# Design review: a minibinder for an FeS cluster biogenesis domain-containing protein

Target, FeS cluster biogenesis domain-containing protein: MITITENAKKYLYDIAKKNDKKFVSFGVSGGGCAGFSYKWDYIDEPDRGHTIFHIKDEVSLAVDKVAEMYIMGAEIDYVQEIMGSFLKINNPLTKSSCGCGESFSV

Starting binder: DREMIRRVKEYLDEANYLLRESEAAIRKGKGETKFFKVGSMARSAKELREILIPARRHLRRLLRRLEN

Structure prediction before any mutation:
Amino acid sequence: MITITENAKKYLYDIAKKNDKKFVSFGVSGGGCAGFSYKWDYIDEPDRGHTIFHIKDEVSLAVDKVAEMYIMGAEIDYVQEIMGSFLKINNPLTKSSCGCGESFSV
Amino acid sequence: DREMIRRVKEYLDEANYLLRESEAAIRKGKGETKFFKVGSMARSAKELREILIPARRHLRRLLRRLEN
């Protein structure tokens, strides 16, 4: 089970609407400092390899099932700081990611 | 949460199966040519292992925490 905070839902809704998309996608790939990188993108047609989480109205989050294995039990939050704002994965079993974690371009 | 434990066990079973099959492919020299679909993408046996070994580790840690 993945928890998505209200801040994260609002942000995901806003960026999906700005880009005229119904799905924001979340994936994981190898090659990061911890052996993987988070990847945020947009997708038009999720498939059975995704788990769908409703966000608001017509907007949903499509989580790749491999990514779900990585972040099971974690929280997706949206953090606003002076240096910038970003989606953050808070995983109680993983204390931190290196600075080479995935960034999201909108 | 009983549903979360059930899903974690299902994903562990799938990860273990794929890791066994991908290991067999690598032993036969097909690590870059035998492909497996997991999630939304097909990946070679080598790539699959790079992604699934850390995922399995996380799921094992989570399961221990959920079962006390």

Every structure and binding outcome here was predicted by computation, not measured.

## Step 1: p.Glu14Arg and p.Leu59Phe

Binder Glu14 grazed target Met69, while binder Leu59 rested against target Met69 and Met72. The pair produced far weaker predicted binding than the start and was dropped. No reliable pose emerged; phenylalanine may have crowded the methionines, but either mutation could have been responsible.

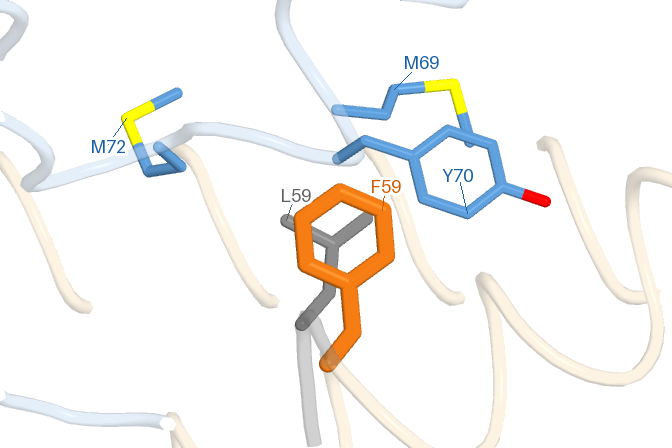
p.Leu59Phe, with the old side chain gray, the new one orange, and target Met69, Tyr70 and Met72 blue. Here and below, any dashes link polar atoms that lie close in one sampled model; some don't hold up in repeat predictions, and the text doesn't count them.

## Step 2: p.His58Phe and p.Leu59Asn

Binder His58 hydrogen-bonded to the target backbone at Tyr70 and Met72, beside Leu59 on the methionines. The predicted verdict was unfavorable, and neither mutation was kept. Phe58 touched more of the target but made no hydrogen bonds, while Asn59 traded packing for a bond to target Met69's backbone. Either loss could explain the decline.

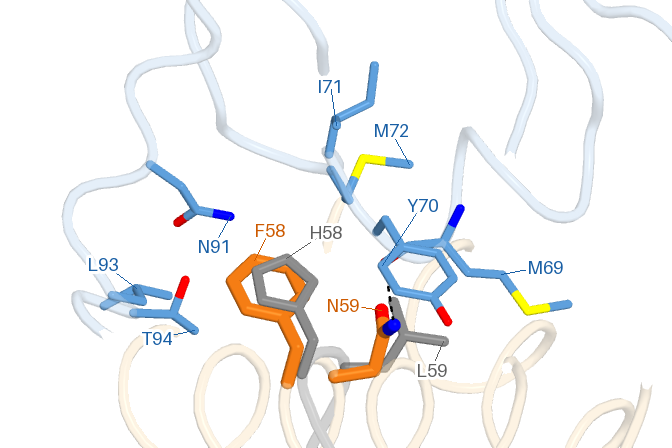
p.His58Phe and p.Leu59Asn near target Met69, Tyr70, Met72 and Leu93.

## Step 3: p.Arg7Lys and p.Ala55Phe

Binder Arg7 formed a salt bridge with target Glu68, and binder Ala55 lay against target Tyr70. The variant's modelled affinity was far lower, and it was discarded. It had no dependable pose, possibly because a ring could not fit where alanine had.

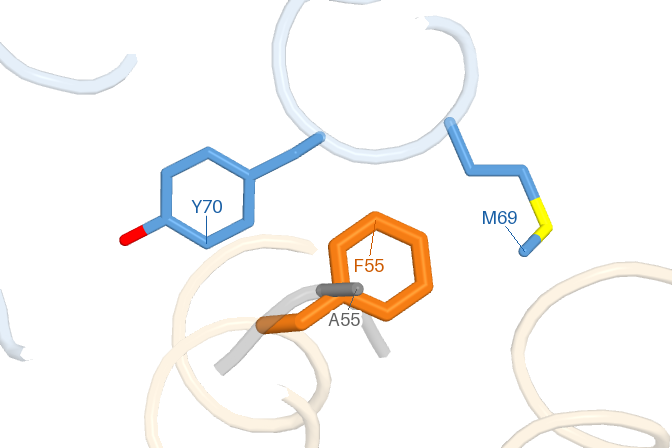
p.Ala55Phe beside target Met69 and Tyr70.

## Step 4: p.Val8Trp and p.Arg43Tyr

Binder Val8 and Arg43 scarcely reached target Met72 and Val28, respectively. The pair was a predicted wash, so the start stayed. Trp8 met target Met72, and Tyr43 engaged target Val28 and Val66, but losses elsewhere, including binder Arg7's salt bridge, may have offset these gains.

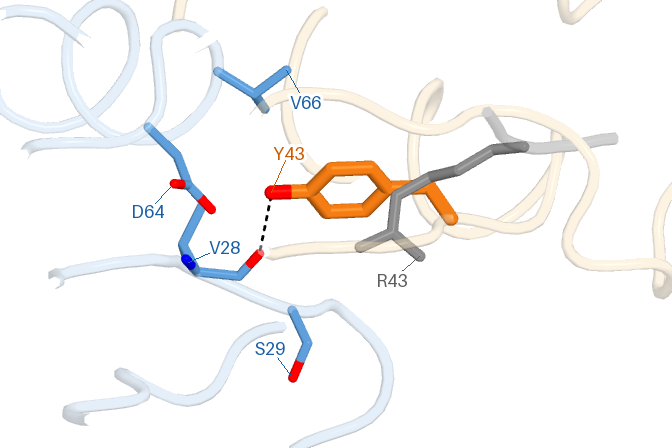
p.Arg43Tyr near target Val28, Asp64 and Val66.

## Step 5: p.Arg7Phe and p.Leu62Asn

Binder Arg7 paired with target Glu68, while binder Leu62 covered target Met72 and Leu93. These mutations produced weaker predicted binding and were dropped. Phe7 touched target Met1 instead, and Asn62 retained only target Leu93. Losing the charge pair, the hydrophobic cover or both probably mattered.

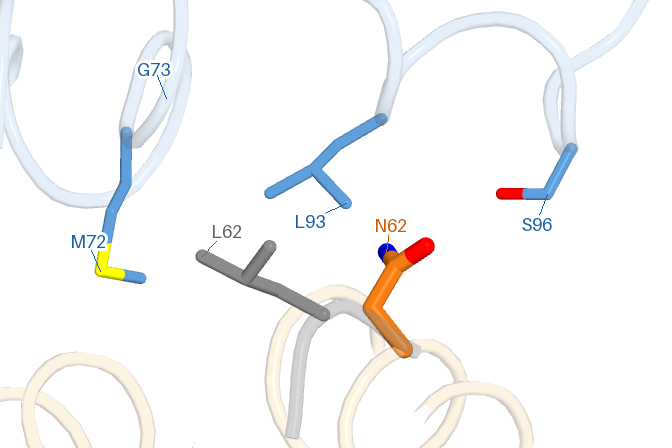
p.Leu62Asn near target Met72 and Leu93.

## Step 6: p.Ala55Trp and p.Leu62Ile

On the binder's second helix, Ala55 contacted target Tyr70, and Leu62 contacted target Met72 and Leu93. The computed verdict was strongly unfavorable, and the pair was rejected. No credible pose remained, again suggesting limited room at position 55.

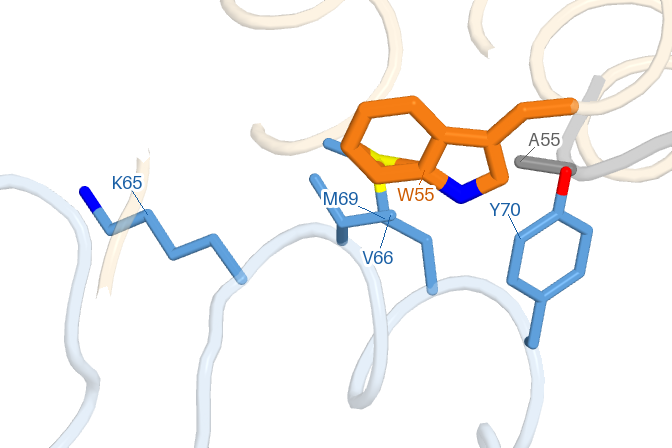
p.Ala55Trp among target Val66, Met69 and Tyr70.

## Step 7: p.Val8Phe

Val8, on the binder's first helix, only brushed target Met72. With phenylalanine, predicted affinity was lower, so valine stayed. Phe8 settled against that methionine and contacts appeared elsewhere, which left the decline unexplained.

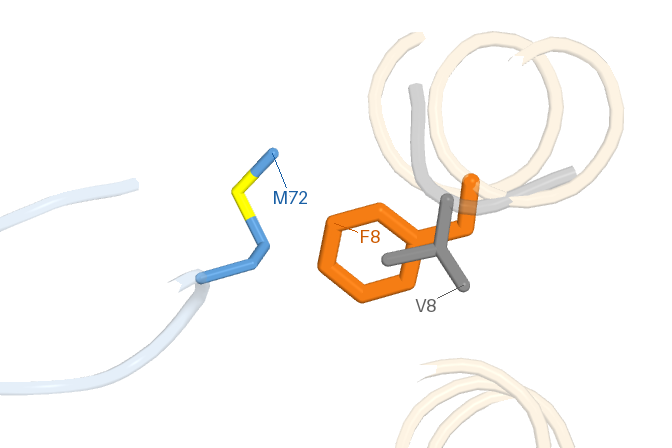
p.Val8Phe beside target Met72.

## Step 8: p.Arg61Leu

Binder Arg61 made marginal contact with target Leu93. Leucine was a computed wash and was not adopted. Its contact was equally faint, suggesting a peripheral position, and new hydrogen bonds elsewhere brought no evident benefit.

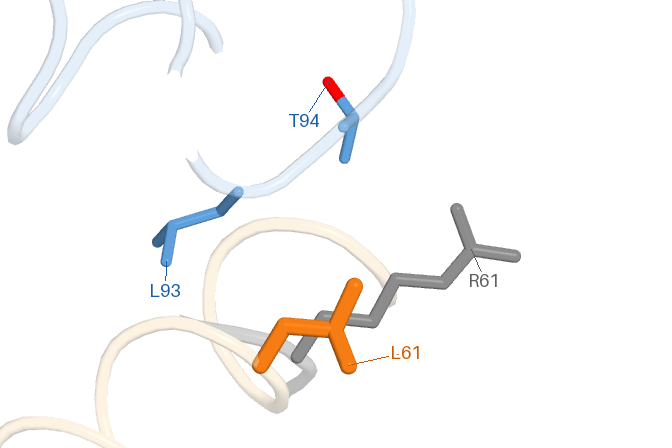
p.Arg61Leu near target Leu93 and Thr94.

## Step 9: p.Val38Ile and p.His58Asn

Val38, on the binder's first strand, touched target Val66; binder His58 bonded to the backbone of target Tyr70 and Met72. Together the mutations produced tighter predicted binding, and this became the best design so far.

Ile38 kept its partner, Asn58 added a bond to target Met69's backbone, and binder Arg43 engaged target Val28 and Val66. A compact amide may suit this exposed backbone, although isoleucine's extra hydrophobic bulk could also have helped.

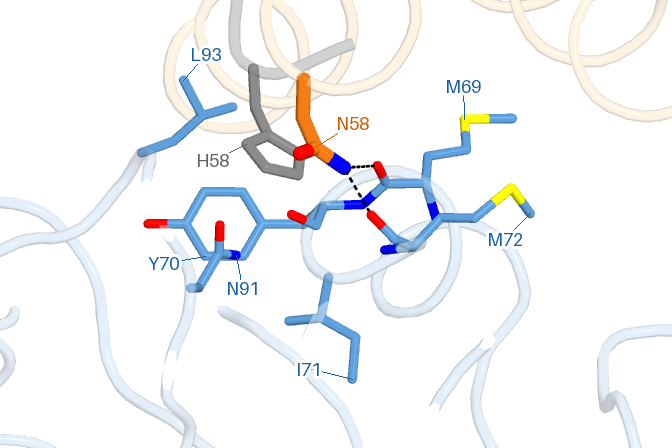
p.His58Asn alongside target Met69, Tyr70 and Met72.

## Step 10: p.Val8Thr and p.Pro54Ala

Binder Val8 skimmed target Met72, and binder Pro54 sat against target Phe36 and Tyr70. The predicted verdict was favorable, and both mutations were carried forward. Their own partners were unchanged, but binder Lys37 gained a salt bridge to target Asp47, and binder Ser40 a backbone bond to target Gly49. Removing proline may have relaxed the second helix, though neither mutation was tried alone.

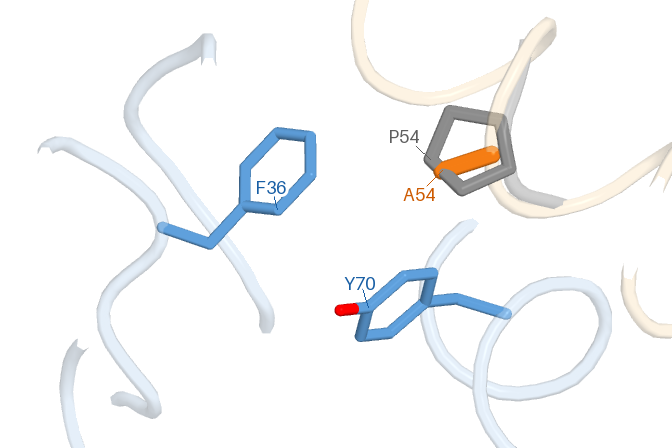
p.Pro54Ala beside target Phe36 and Tyr70.

## Step 11: p.Met4Lys and p.Ala54Phe

Binder Met4 touched target Met1, and binder Ala54 touched target Phe36 and Tyr70. Expected affinity was about the same as for the best design so far, which was retained. Both replacements kept those partners, suggesting that position 54 could accommodate a ring without needing one.

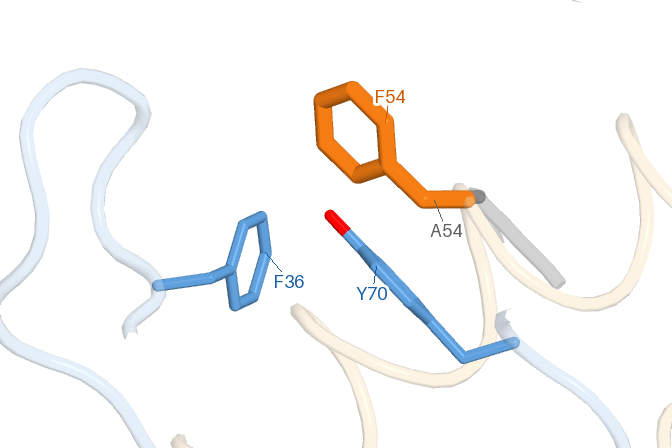
p.Ala54Phe with target Phe36 and Tyr70.

## Step 12: p.Leu48Tyr and p.Ala54Val

Binder Leu48 hardly reached target Val66, while binder Ala54 met target Phe36 and Tyr70. The pair was a predicted impairment and was set aside. Tyr48 leaned on target Val66, but Val54 lost target Phe36, and binder Ala55 lost target Tyr70. Tyrosine may have displaced its neighbors, or branched valine may have suited the helix poorly.

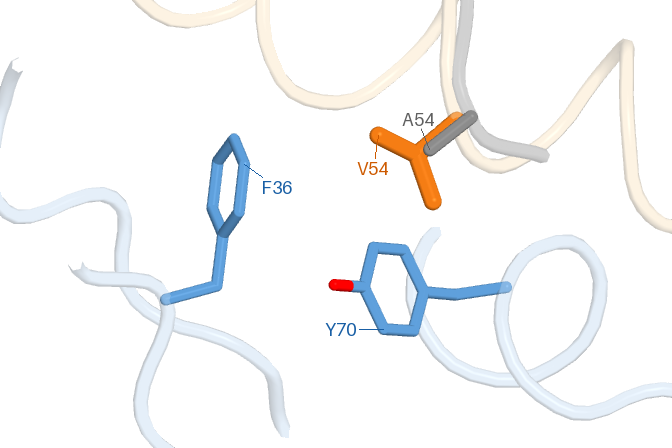
p.Ala54Val near target Phe36 and Tyr70.

## Step 13: p.Ser40Asn

Ser40, in a binder loop, hydrogen-bonded to target Gly49, His50 and Asp64. Asparagine produced tighter modelled binding and joined the best design so far. Asn40 bonded to target Ser25 and His50 and touched target Ile43, while binder Leu48 and Ile51 gained contact with target Val66. The longer polar side chain probably reached new partners and reseated the binder.

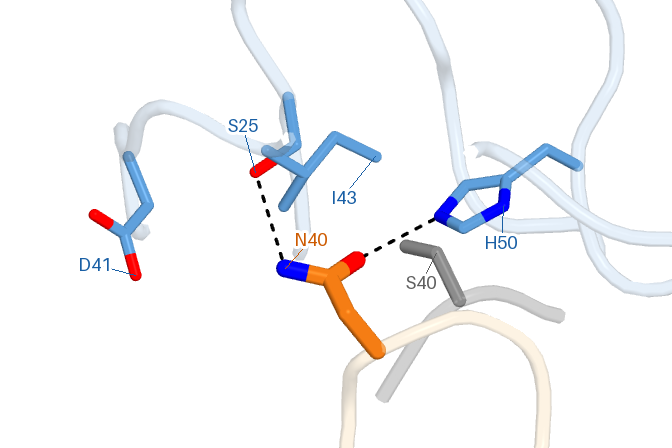
p.Ser40Asn near target Ser25, Ile43 and His50, with the old binder laid onto the new pose.

## Step 14: p.Leu62Ile

Binder Leu62 lay across target Met72 and Leu93. The computed verdict was neutral, so leucine stayed. Ile62 kept both partners and added target Met1. This tolerance, albeit in a later design, pointed to tryptophan as the likelier problem in step 6.

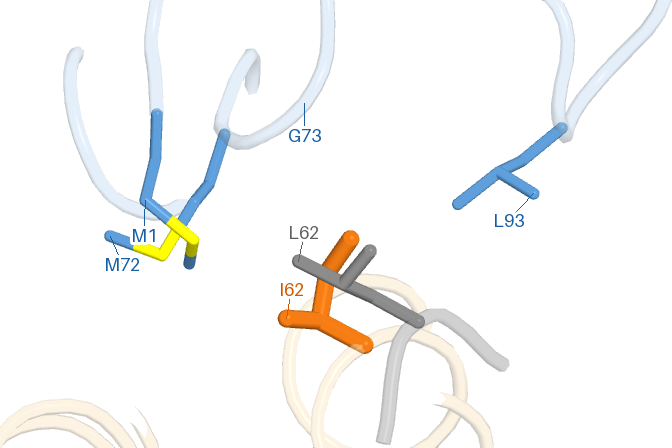
p.Leu62Ile among target Met1, Met72 and Leu93.

## Step 15: p.Arg43Val and p.Ala55Tyr

Binder Arg43 bonded to target Val28's backbone, paired with target Asp64 and touched target Val66; binder Ala55 met target Met69 and Tyr70. Predicted affinity was far lower, and the variant was discarded. No trustworthy pose emerged, as with the other aromatics at position 55, although removing arginine may also have hurt.

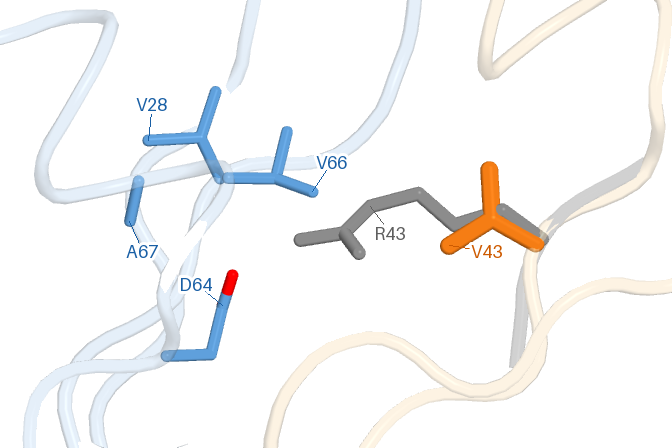
p.Arg43Val near target Val28, Asp64 and Val66, with the variant laid onto the earlier design's pose.

## Step 16: p.Met41Arg

Met41, on the binder's second strand, contacted target Gly27, Lys39 and Asp64. Arginine was a predicted wash and was not kept. It formed salt bridges with target Asp41 and Asp64, but the cost of stripping water from these charges may have cancelled the gain.

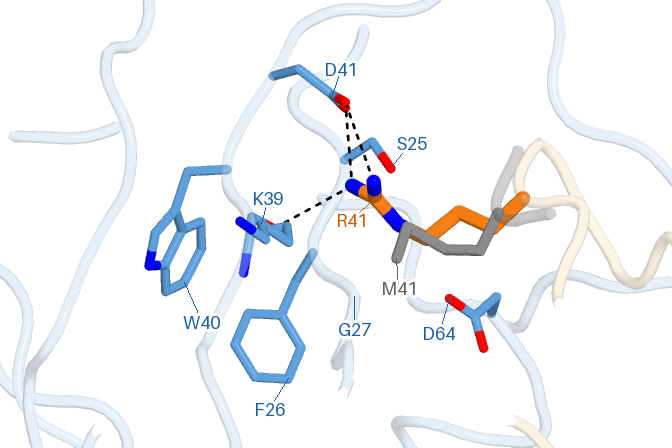
p.Met41Arg among target Gly27, Lys39, Asp41 and Asp64.

## The best design

The step 13 design was best overall, with far better predicted binding than the start. It carried p.Val8Thr, p.Val38Ile, p.Ser40Asn, p.Pro54Ala and p.His58Asn.

Final sequence: DREMIRRTKEYLDEANYLLRESEAAIRKGKGETKFFKIGNMARSAKELREILIAARRNLRRLLRRLEN

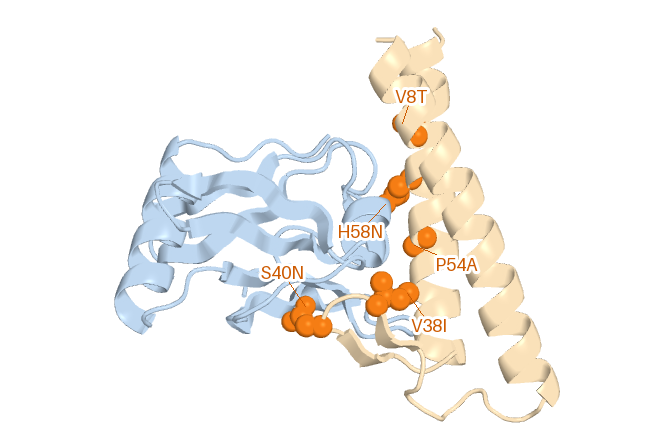
The final complex, with the target pale blue, the binder pale orange and side chains that differ from the start as orange spheres.

## What this target wants

The predictions favored a hydrophobic binder face, with Ile38 and Ile51 on target Val66, Ala54 and Ala55 on target Tyr70, Tyr11 and Leu59 on target Met69 and Met72, and leucine or isoleucine at 62 over target Met72 and Leu93. Around it they favored hydrogen-bonding side chains: Asn40 toward target Ser25 and His50, Asn58 toward target Tyr70's backbone, and Arg43 toward target Val28 and Asp64. Among the adopted mutations, only p.Ser40Asn was assessed alone.

The predictions argued most consistently against aromatics at binder position 55, although each came with a second mutation. They also disfavored phenylalanine at 8 and paired mutations that replaced Leu59 or made position 62 polar. Extra contacts, even salt bridges, did not reliably improve predicted binding.